# Design review of a minibinder against a YlbF family regulator

The target was a YlbF family regulator from Bacteroidota.

Target sequence: MDLNFEDLIEGLSSILKNELEEGKEDVKTYARYIIEKRKQRLEQLAELYTRGFITKEELESELADEEKVIEAHLLSMQVMAKASIQQAANASIQFITDYLLKLL

Starting binder sequence: SEELLKQMLETLDEMEKLAIELAKRAGDKERAEKAKKDFEEIRKALREVFGNKEGVSEVVSEAGKAIAFTDDPKMKELYRKLLKIKRKIN

The predicted pose of the binder on its target:
Amino acid sequence: MDLNFEDLIEGLSSILKNELEEGKEDVKTYARYIIEKRKQRLEQLAELYTRGFITKEELESELADEEKVIEAHLLSMQVMAKASIQQAANASIQFITDYLLKLL
Amino acid sequence: SEELLKQMLETLDEMEKLAIELAKRAGDKERAEKAKKDFEEIRKALREVFGNKEGVSEVVSEAGKAIAFTDDPKMKELYRKLLKIKRKIN
């Protein structure tokens, strides 16, 4: 199953608008960067799950590990967070997890 | 730890042997050679990055790509075993 990366970018952009003290265009740029960096991994996890190589719990665990990767991306982009970079990363991974579980 | 590294390498070895066997049964000589090369690179990468959980996660991801050609039940079991060992690494 092919993921709709533009939908992911748009949805993540909405999440980051709520979590970051950044302008709308910058937030979309950050969302696109994160999704483009992670897209191969997300496609692989979705495929592994749908083909029965991993369980739902294993999928969720692998996605939880991606939170630290997203946190690192946000830190490297030197974004200004409303609460914290960790909270922005957590909200981002919750969105991605919900998106994948709804789709799969 | 050194025991977890050994367990991961043994599991990758089992996955390689099965991947080569499955490819040969399908008459796909090129896939058998690719599997051999892929798993040689994966084991080398694992030795280089062991102790770094992000690096180990990437190695597990590469193993997932190398076995993507098959839905064999034993391969699924081996891949999940590899994930279980990864979870034990800090």
């Amino acid at each position: 199953m092919d993921l709709n990366f533009e939908d992911l970018i748009e949805g993540l952009s909405s999440i980051l608008k709520n979590e970051l003290e950044e302008g709308k265009e910058d937030v979309k740029t950050y969302a696109r960067y994160i999704i483009e960096k992670r897209k191969q991994r997300l496609e692989q996890l979705a495929e592994l799950y749908t083909r029965g190589f991993i369980t739902k719990e294993e999928l969720e665990s692998e996605l939880a590990d991606e939170e630290k990767v997203i946190e690192a991306h946000l830190l490297s982009m030197q974004v200004m967070a409303k609460a914290s970079i960790q909270q922005a990363a957590n909200a981002s991974i919750q969105f991605i997890t919900d998106y994948l579980l709804k789709l799969l | 730890s050194e025991e977890l590294l050994k367990q991961m390498l043994e599991t990758l070895d089992e996955m390689e042997k099965l991947a080569i066997e499955l490819a040969k049964r399908a008459g796909d000589k090129e896939r058998a050679e690719k599997a051999k090369k892929d798993f040689e690179e994966i084991r080398k990468a694992l030795r280089e990055v062991f102790g770094n959980k992000e690096g180990v996660s990437e190695v597990v991801s590469e193993a997932g790509k190398a076995i993507a050609f098959t839905d064999d039940p034993k391969m699924k079991e081996l891949y999940r075993k590899l994930l279980k060992i990864k979870r034990k690494i800090n």

No experiments stand behind these structures and binding outcomes; all are computed predictions.

1. The G64N and R87T variant was set against the starting design, and its predicted binding was far inferior. Binder Gly64, in helix 3, had only grazed target Gln44, whereas Arg87, in helix 4, had hydrogen-bonded to target Ser61 and formed salt bridges with Glu62 and Asp65. The variant could not be placed reliably. Losing the positive charge may have hurt, but neither change was tested alone.

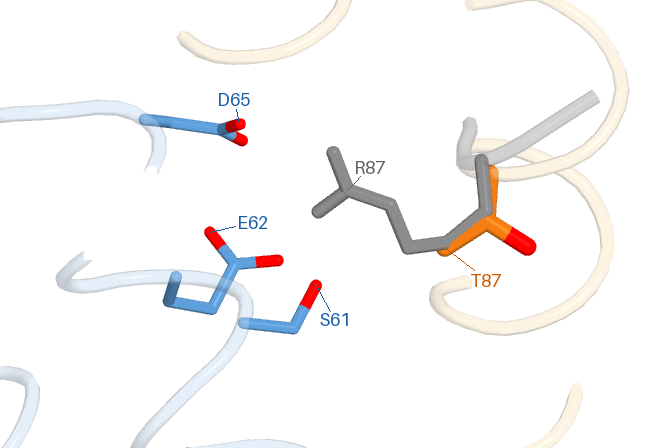
R87T beside target Ser61, Glu62 and Asp65, with the old side chain gray, the new one orange and target residues blue. These views use one predicted model apiece and draw its polar contacts as dashes; some don't hold up in repeat predictions, and the text doesn't count them.

2. Per the model, K65S with D71S probably impaired recognition of the target. Binder Lys65, in helix 3, had brushed target Gln40 and Gln44, while binder loop residue Asp71 had formed a salt bridge with target Arg51. Serine offered neither charge nor reach, though without a dependable complex the cause stayed uncertain.

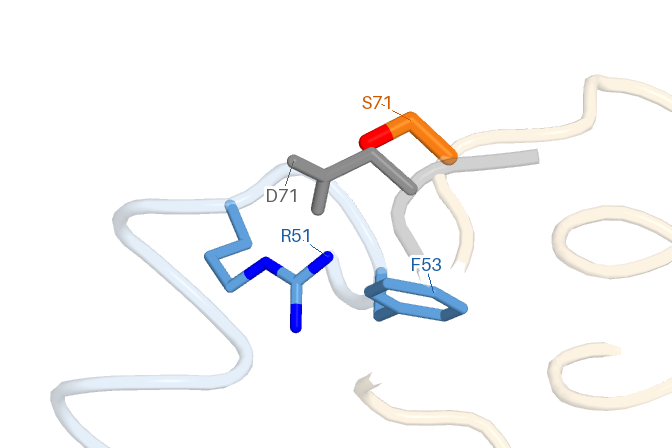
D71S beside target Arg51 and Phe53.

3. Under F69Y and R80Q, predicted affinity went down. The binder's loop residue Phe69 had scarcely reached target Arg51, and its Arg80, in helix 4, had rested against target Phe53 and Glu58. The new contacts were unresolved, and the loss could not be assigned to either change.

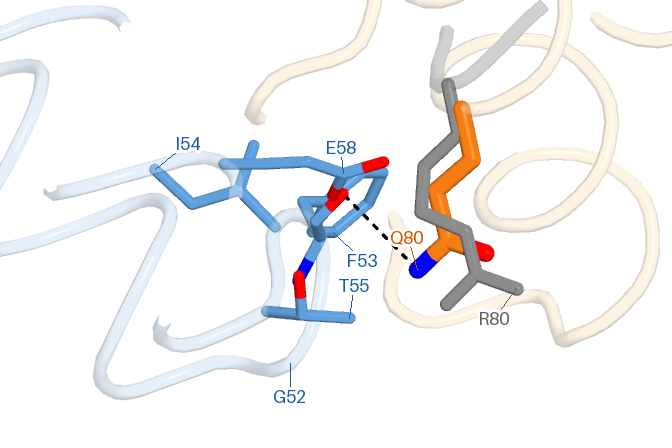
R80Q among target Phe53, Ile54 and Glu58.

4. Compared with the current lead, still the starting design, R80Y was inferior in predicted binding. Tyrosine put a rigid, neutral ring where flexible arginine had met target Phe53 and Glu58. No trustworthy arrangement emerged, suggesting that an aromatic neighbour was not enough to make a ring suitable here.

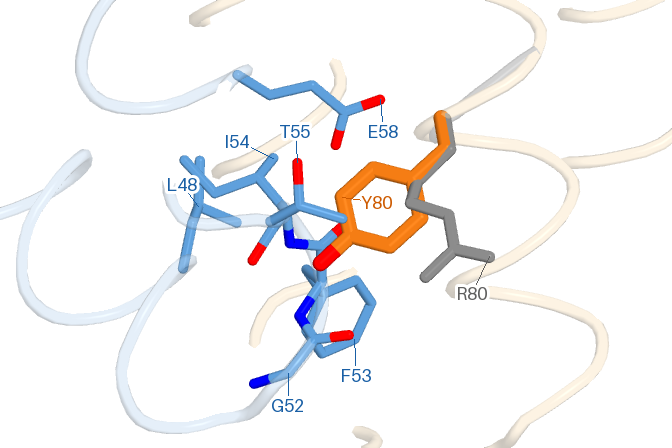
R80Y laid onto the earlier design's pose, near target Leu48, Phe53 and Glu58.

5. The model indicated that R80G probably weakened recognition, and it left the binder's placement unclear. Glycine removed the side chain that had covered target Phe53 and Glu58, and may also have loosened binder helix 4.

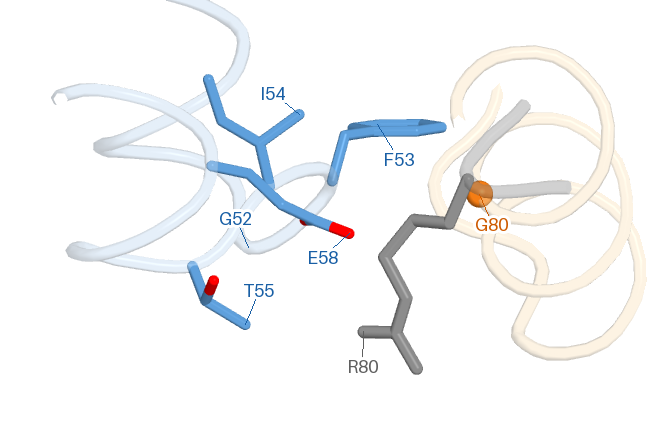
R80G beside target Phe53, Ile54 and Glu58.

6. With R80K, computed affinity fell, and the complex was again poorly defined. Lysine kept the positive charge, so charge alone appeared insufficient. Together with the tyrosine and glycine results, this suggested that arginine's reach and flat guanidinium group suited target Phe53 and Glu58.

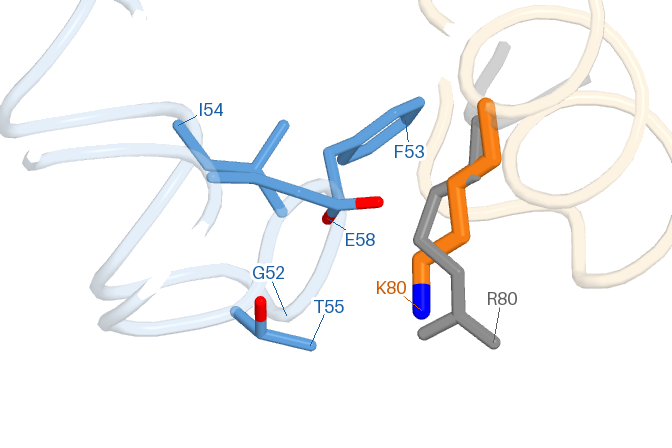
R80K beside target Phe53, Ile54 and Glu58.

7. Set against the current lead, K76I showed inferior predicted binding. Binder Lys76, in helix 4, had hydrogen-bonded to the backbone of target Arg51 and lain along Gly52 and Phe53. The variant had no reliable placement, plausibly because shorter, branched isoleucine could not supply that bond.

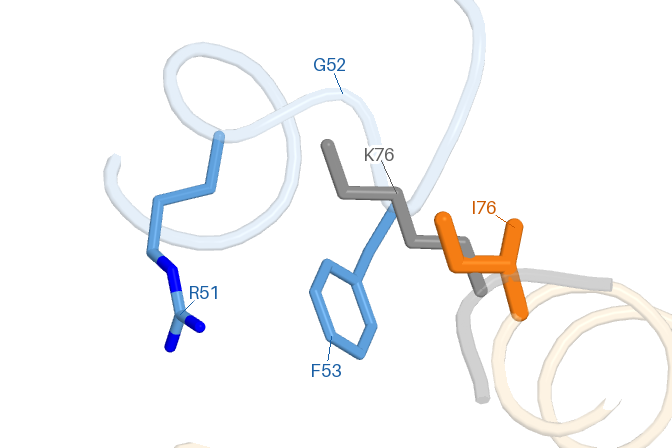
K76I beside target Arg51, Gly52 and Phe53.

8. Per the model, S61A with L83F probably left recognition intact. In binder helix 3, Ala61 kept the backbone hydrogen bond to target Gln44 but lost serine's side-chain bond. In helix 4, Phe83 retained leucine's contacts with target Ile54 and Glu58 and added Glu62, while binder Arg87 lost its bond to target Ser61. Gains and losses may have cancelled, and neither change was kept.

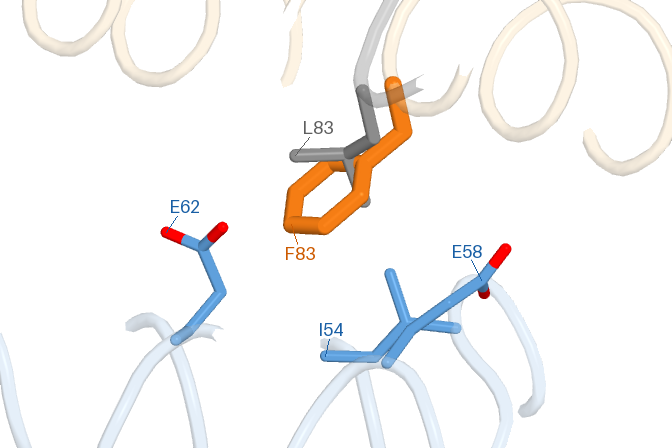
L83F beside target Ile54, Glu58 and Glu62.

9. Under K86H, predicted affinity declined. Binder Lys86, in helix 4, had formed salt bridges with target Glu62 and Asp65, despite lying near the target's positive Arg41. Histidine, shorter and mostly neutral, probably served those acids less well, although its contacts could not be established.

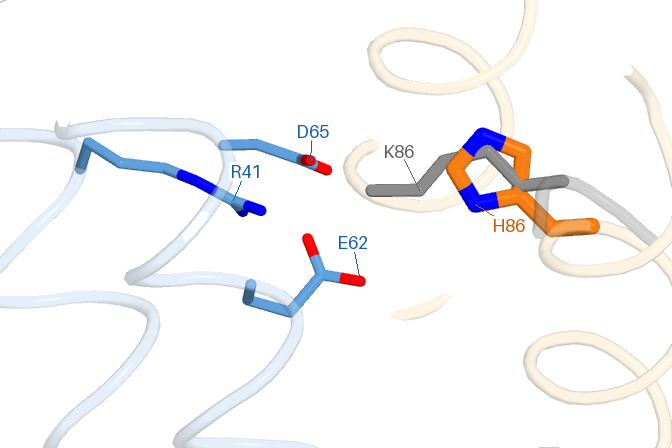
K86H beside target Arg41, Glu62 and Asp65.

10. The G64Y variant was compared with the current lead, and its predicted binding was far superior. Where glycine had only skimmed target Gln44, tyrosine lay against Gln44, Glu47, Leu48 and Phe53 and hydrogen-bonded to Glu47 and Arg51. Its ring apparently filled vacant space while its hydroxyl reached polar partners. Binder Lys53 also gained a salt bridge with target Asp65, and binder Leu83 lost contact with target Ile54. This variant became the current lead.

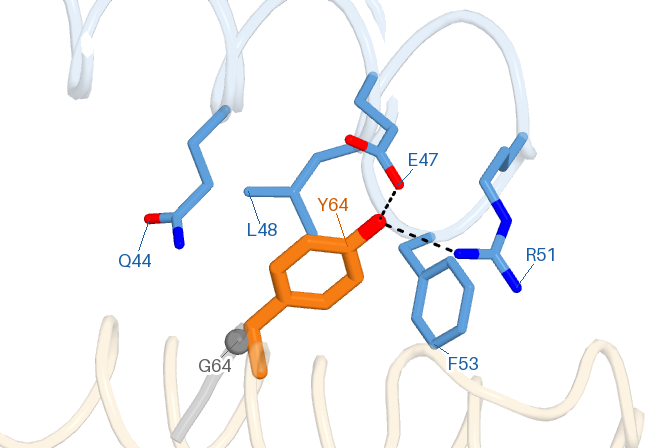
G64Y among target Gln44, Glu47, Leu48, Arg51 and Phe53.

11. According to the model, D71Q with Y79F probably enhanced recognition. Binder Gln71 rested against target Arg51 in place of aspartate's salt bridge. Binder Phe79, in helix 4, kept tyrosine's contacts with target Leu48 and Phe53 but not Ile54. Shedding a hydroxyl may have suited that nonpolar patch, but the contacts did not clearly explain the gain, and neither change was isolated. Both were carried forward.

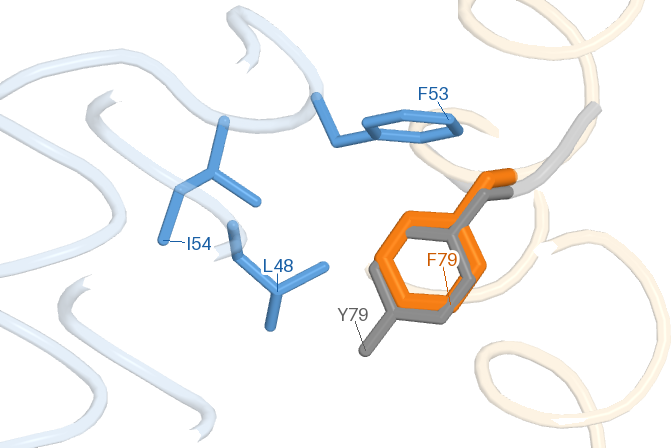
Y79F beside target Leu48, Phe53 and Ile54.

12. Under Y64R, predicted affinity dropped sharply, and no dependable complex emerged. Binder Tyr64 had covered target Gln44, Glu47, Leu48 and Phe53 and bonded to Glu47 and Arg51. Arginine probably fitted the nonpolar surface poorly and may have been repelled by target Arg51.

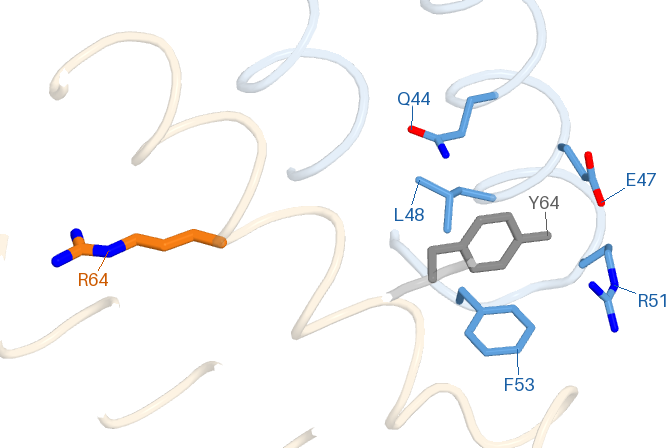
Y64R laid onto the earlier design's pose, near target Glu47, Leu48, Arg51 and Phe53.

13. Against the current lead, K53H was far inferior in modelled binding. Binder Lys53, in helix 3, had by then been only lightly touching target Asp65. With histidine, the binder shifted and the new side chain grazed target Ala81. The charge may have helped orient the binder, but so faint a contact did not explain so large a loss.

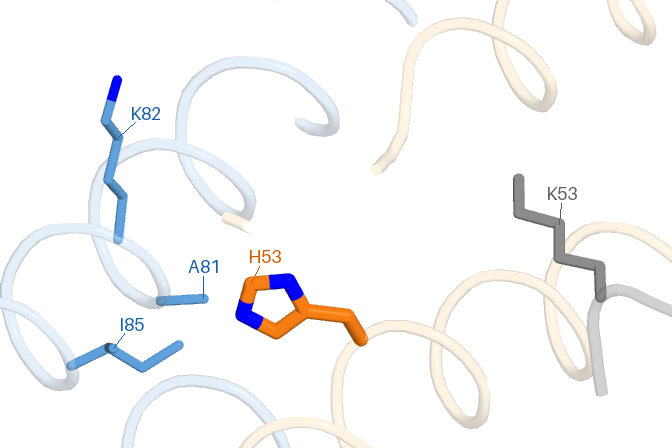
K53H with the old binder laid onto the new pose, near target Ala81, Lys82 and Ile85.

14. Per the model, I67D probably impaired recognition severely. Binder Ile67, in helix 3, had sat against target Phe53. The variant's position was uncertain, but burying a carboxylate beside that ring would likely have been costly.

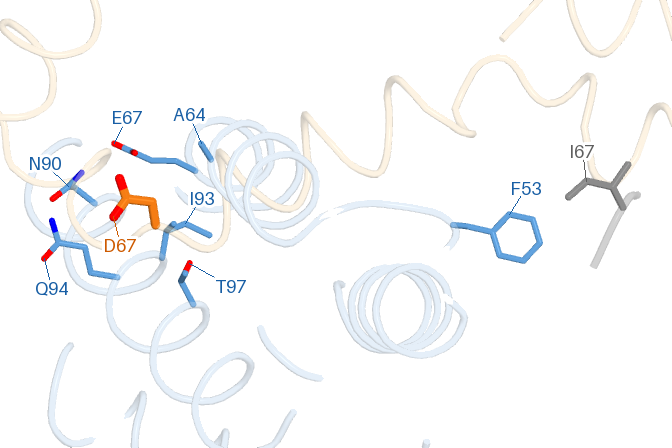
I67D laid onto the earlier design's pose, with target residues including Phe53, Asn90 and Ile93.

15. With F69L, expected affinity fell steeply, and the binder could not be located with confidence. Its Phe69 had made only glancing contact with target Arg51, so the interface offered little explanation. The ring may instead have supported the binder's own loop.

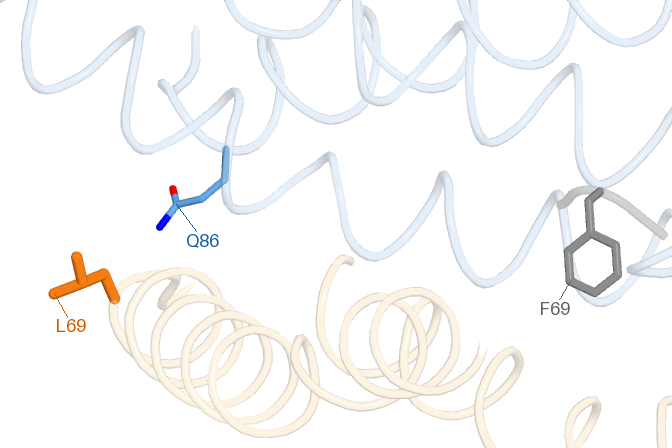
F69L laid onto the earlier design's pose, with target Gln86.

16. The S61Y variant was set against the current lead, and its predicted binding was far superior. Binder Ser61 had hydrogen-bonded to target Gln44; tyrosine instead lay against Gln44 and Leu48 and bonded to Glu47, apparently matching a mixed polar and nonpolar surface. Binder Glu58 gained a hydrogen bond to target Gln44, as did binder Arg87 to the backbone of target Ser61. Binder Tyr64 lost contact with target Gln44, and binder Thr70 lost its backbone bond to target Arg51. The change was kept.

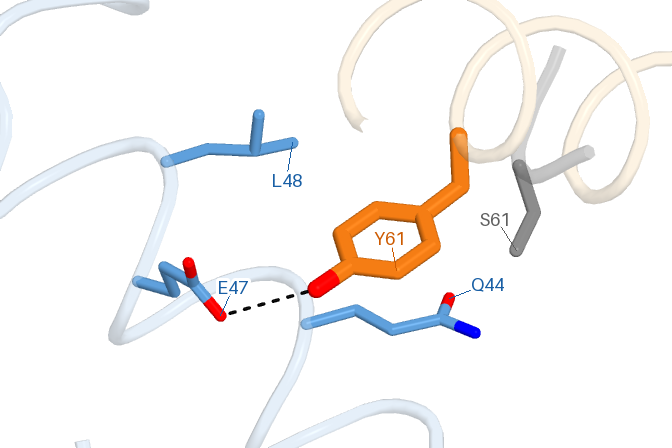
S61Y beside target Gln44, Glu47 and Leu48.

17. The model indicated that Y64W probably weakened recognition greatly. Tryptophan contacted target Glu47, Leu48, Arg51 and Phe53 but lacked tyrosine's hydrogen bonds to Glu47 and Arg51. Binder Glu58 also lost its bond to target Gln44, and binder Tyr61 its contact with target Leu48. Aromatic bulk alone therefore seemed insufficient, and the change was dropped.

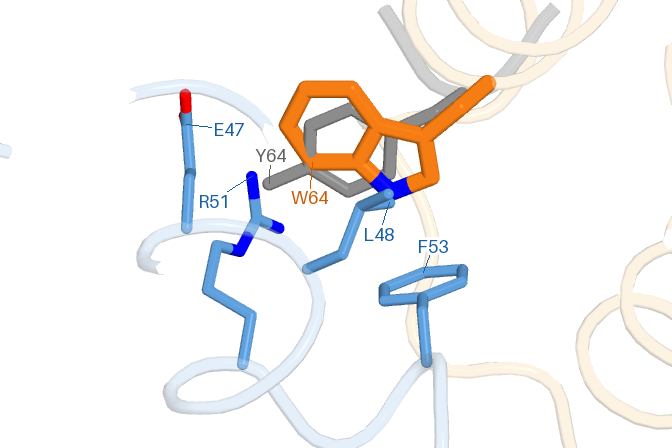
Y64W among target Glu47, Leu48, Arg51 and Phe53.

The best design came from step 16. It carried S61Y, G64Y, D71Q and Y79F, and its predicted binding was far better than that of the starting design.

Final binder sequence: SEELLKQMLETLDEMEKLAIELAKRAGDKERAEKAKKDFEEIRKALREVFGNKEGVSEVVYEAYKAIAFTQDPKMKELFRKLLKIKRKIN

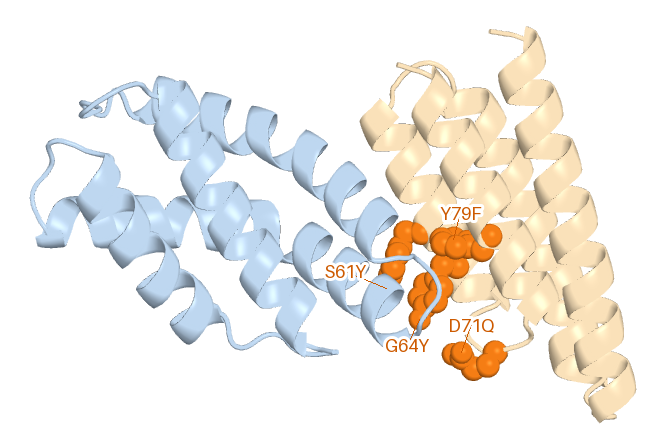
The whole final complex, with the target pale blue, the binder pale orange and side chains that differ from the start as orange spheres.

The predictions favored tyrosine at binder positions 61 and 64, where rings covered the target surface around Leu48 and hydroxyls could reach Glu47 and, from position 64, Arg51. They also favored nonpolar contact with target Phe53, supplied by binder Ile67 and Phe79, although Phe79 was only tested together with Gln71. In helix 4, long, positive side chains were preferred: binder Lys76 at the backbone of target Arg51, binder Arg80 at target Phe53 and Glu58, and binder Lys86 and probably Arg87 at the target's acidic Glu62 and Asp65 patch.

The changes to avoid, by these predictions, were arginine or tryptophan at binder position 64, aspartate at 67, isoleucine at 76, histidine at 86, and tyrosine, glycine or even lysine at 80. Binder Lys53 and Phe69 were also best retained, since replacing either brought a large predicted loss even when its contact with the target looked slight.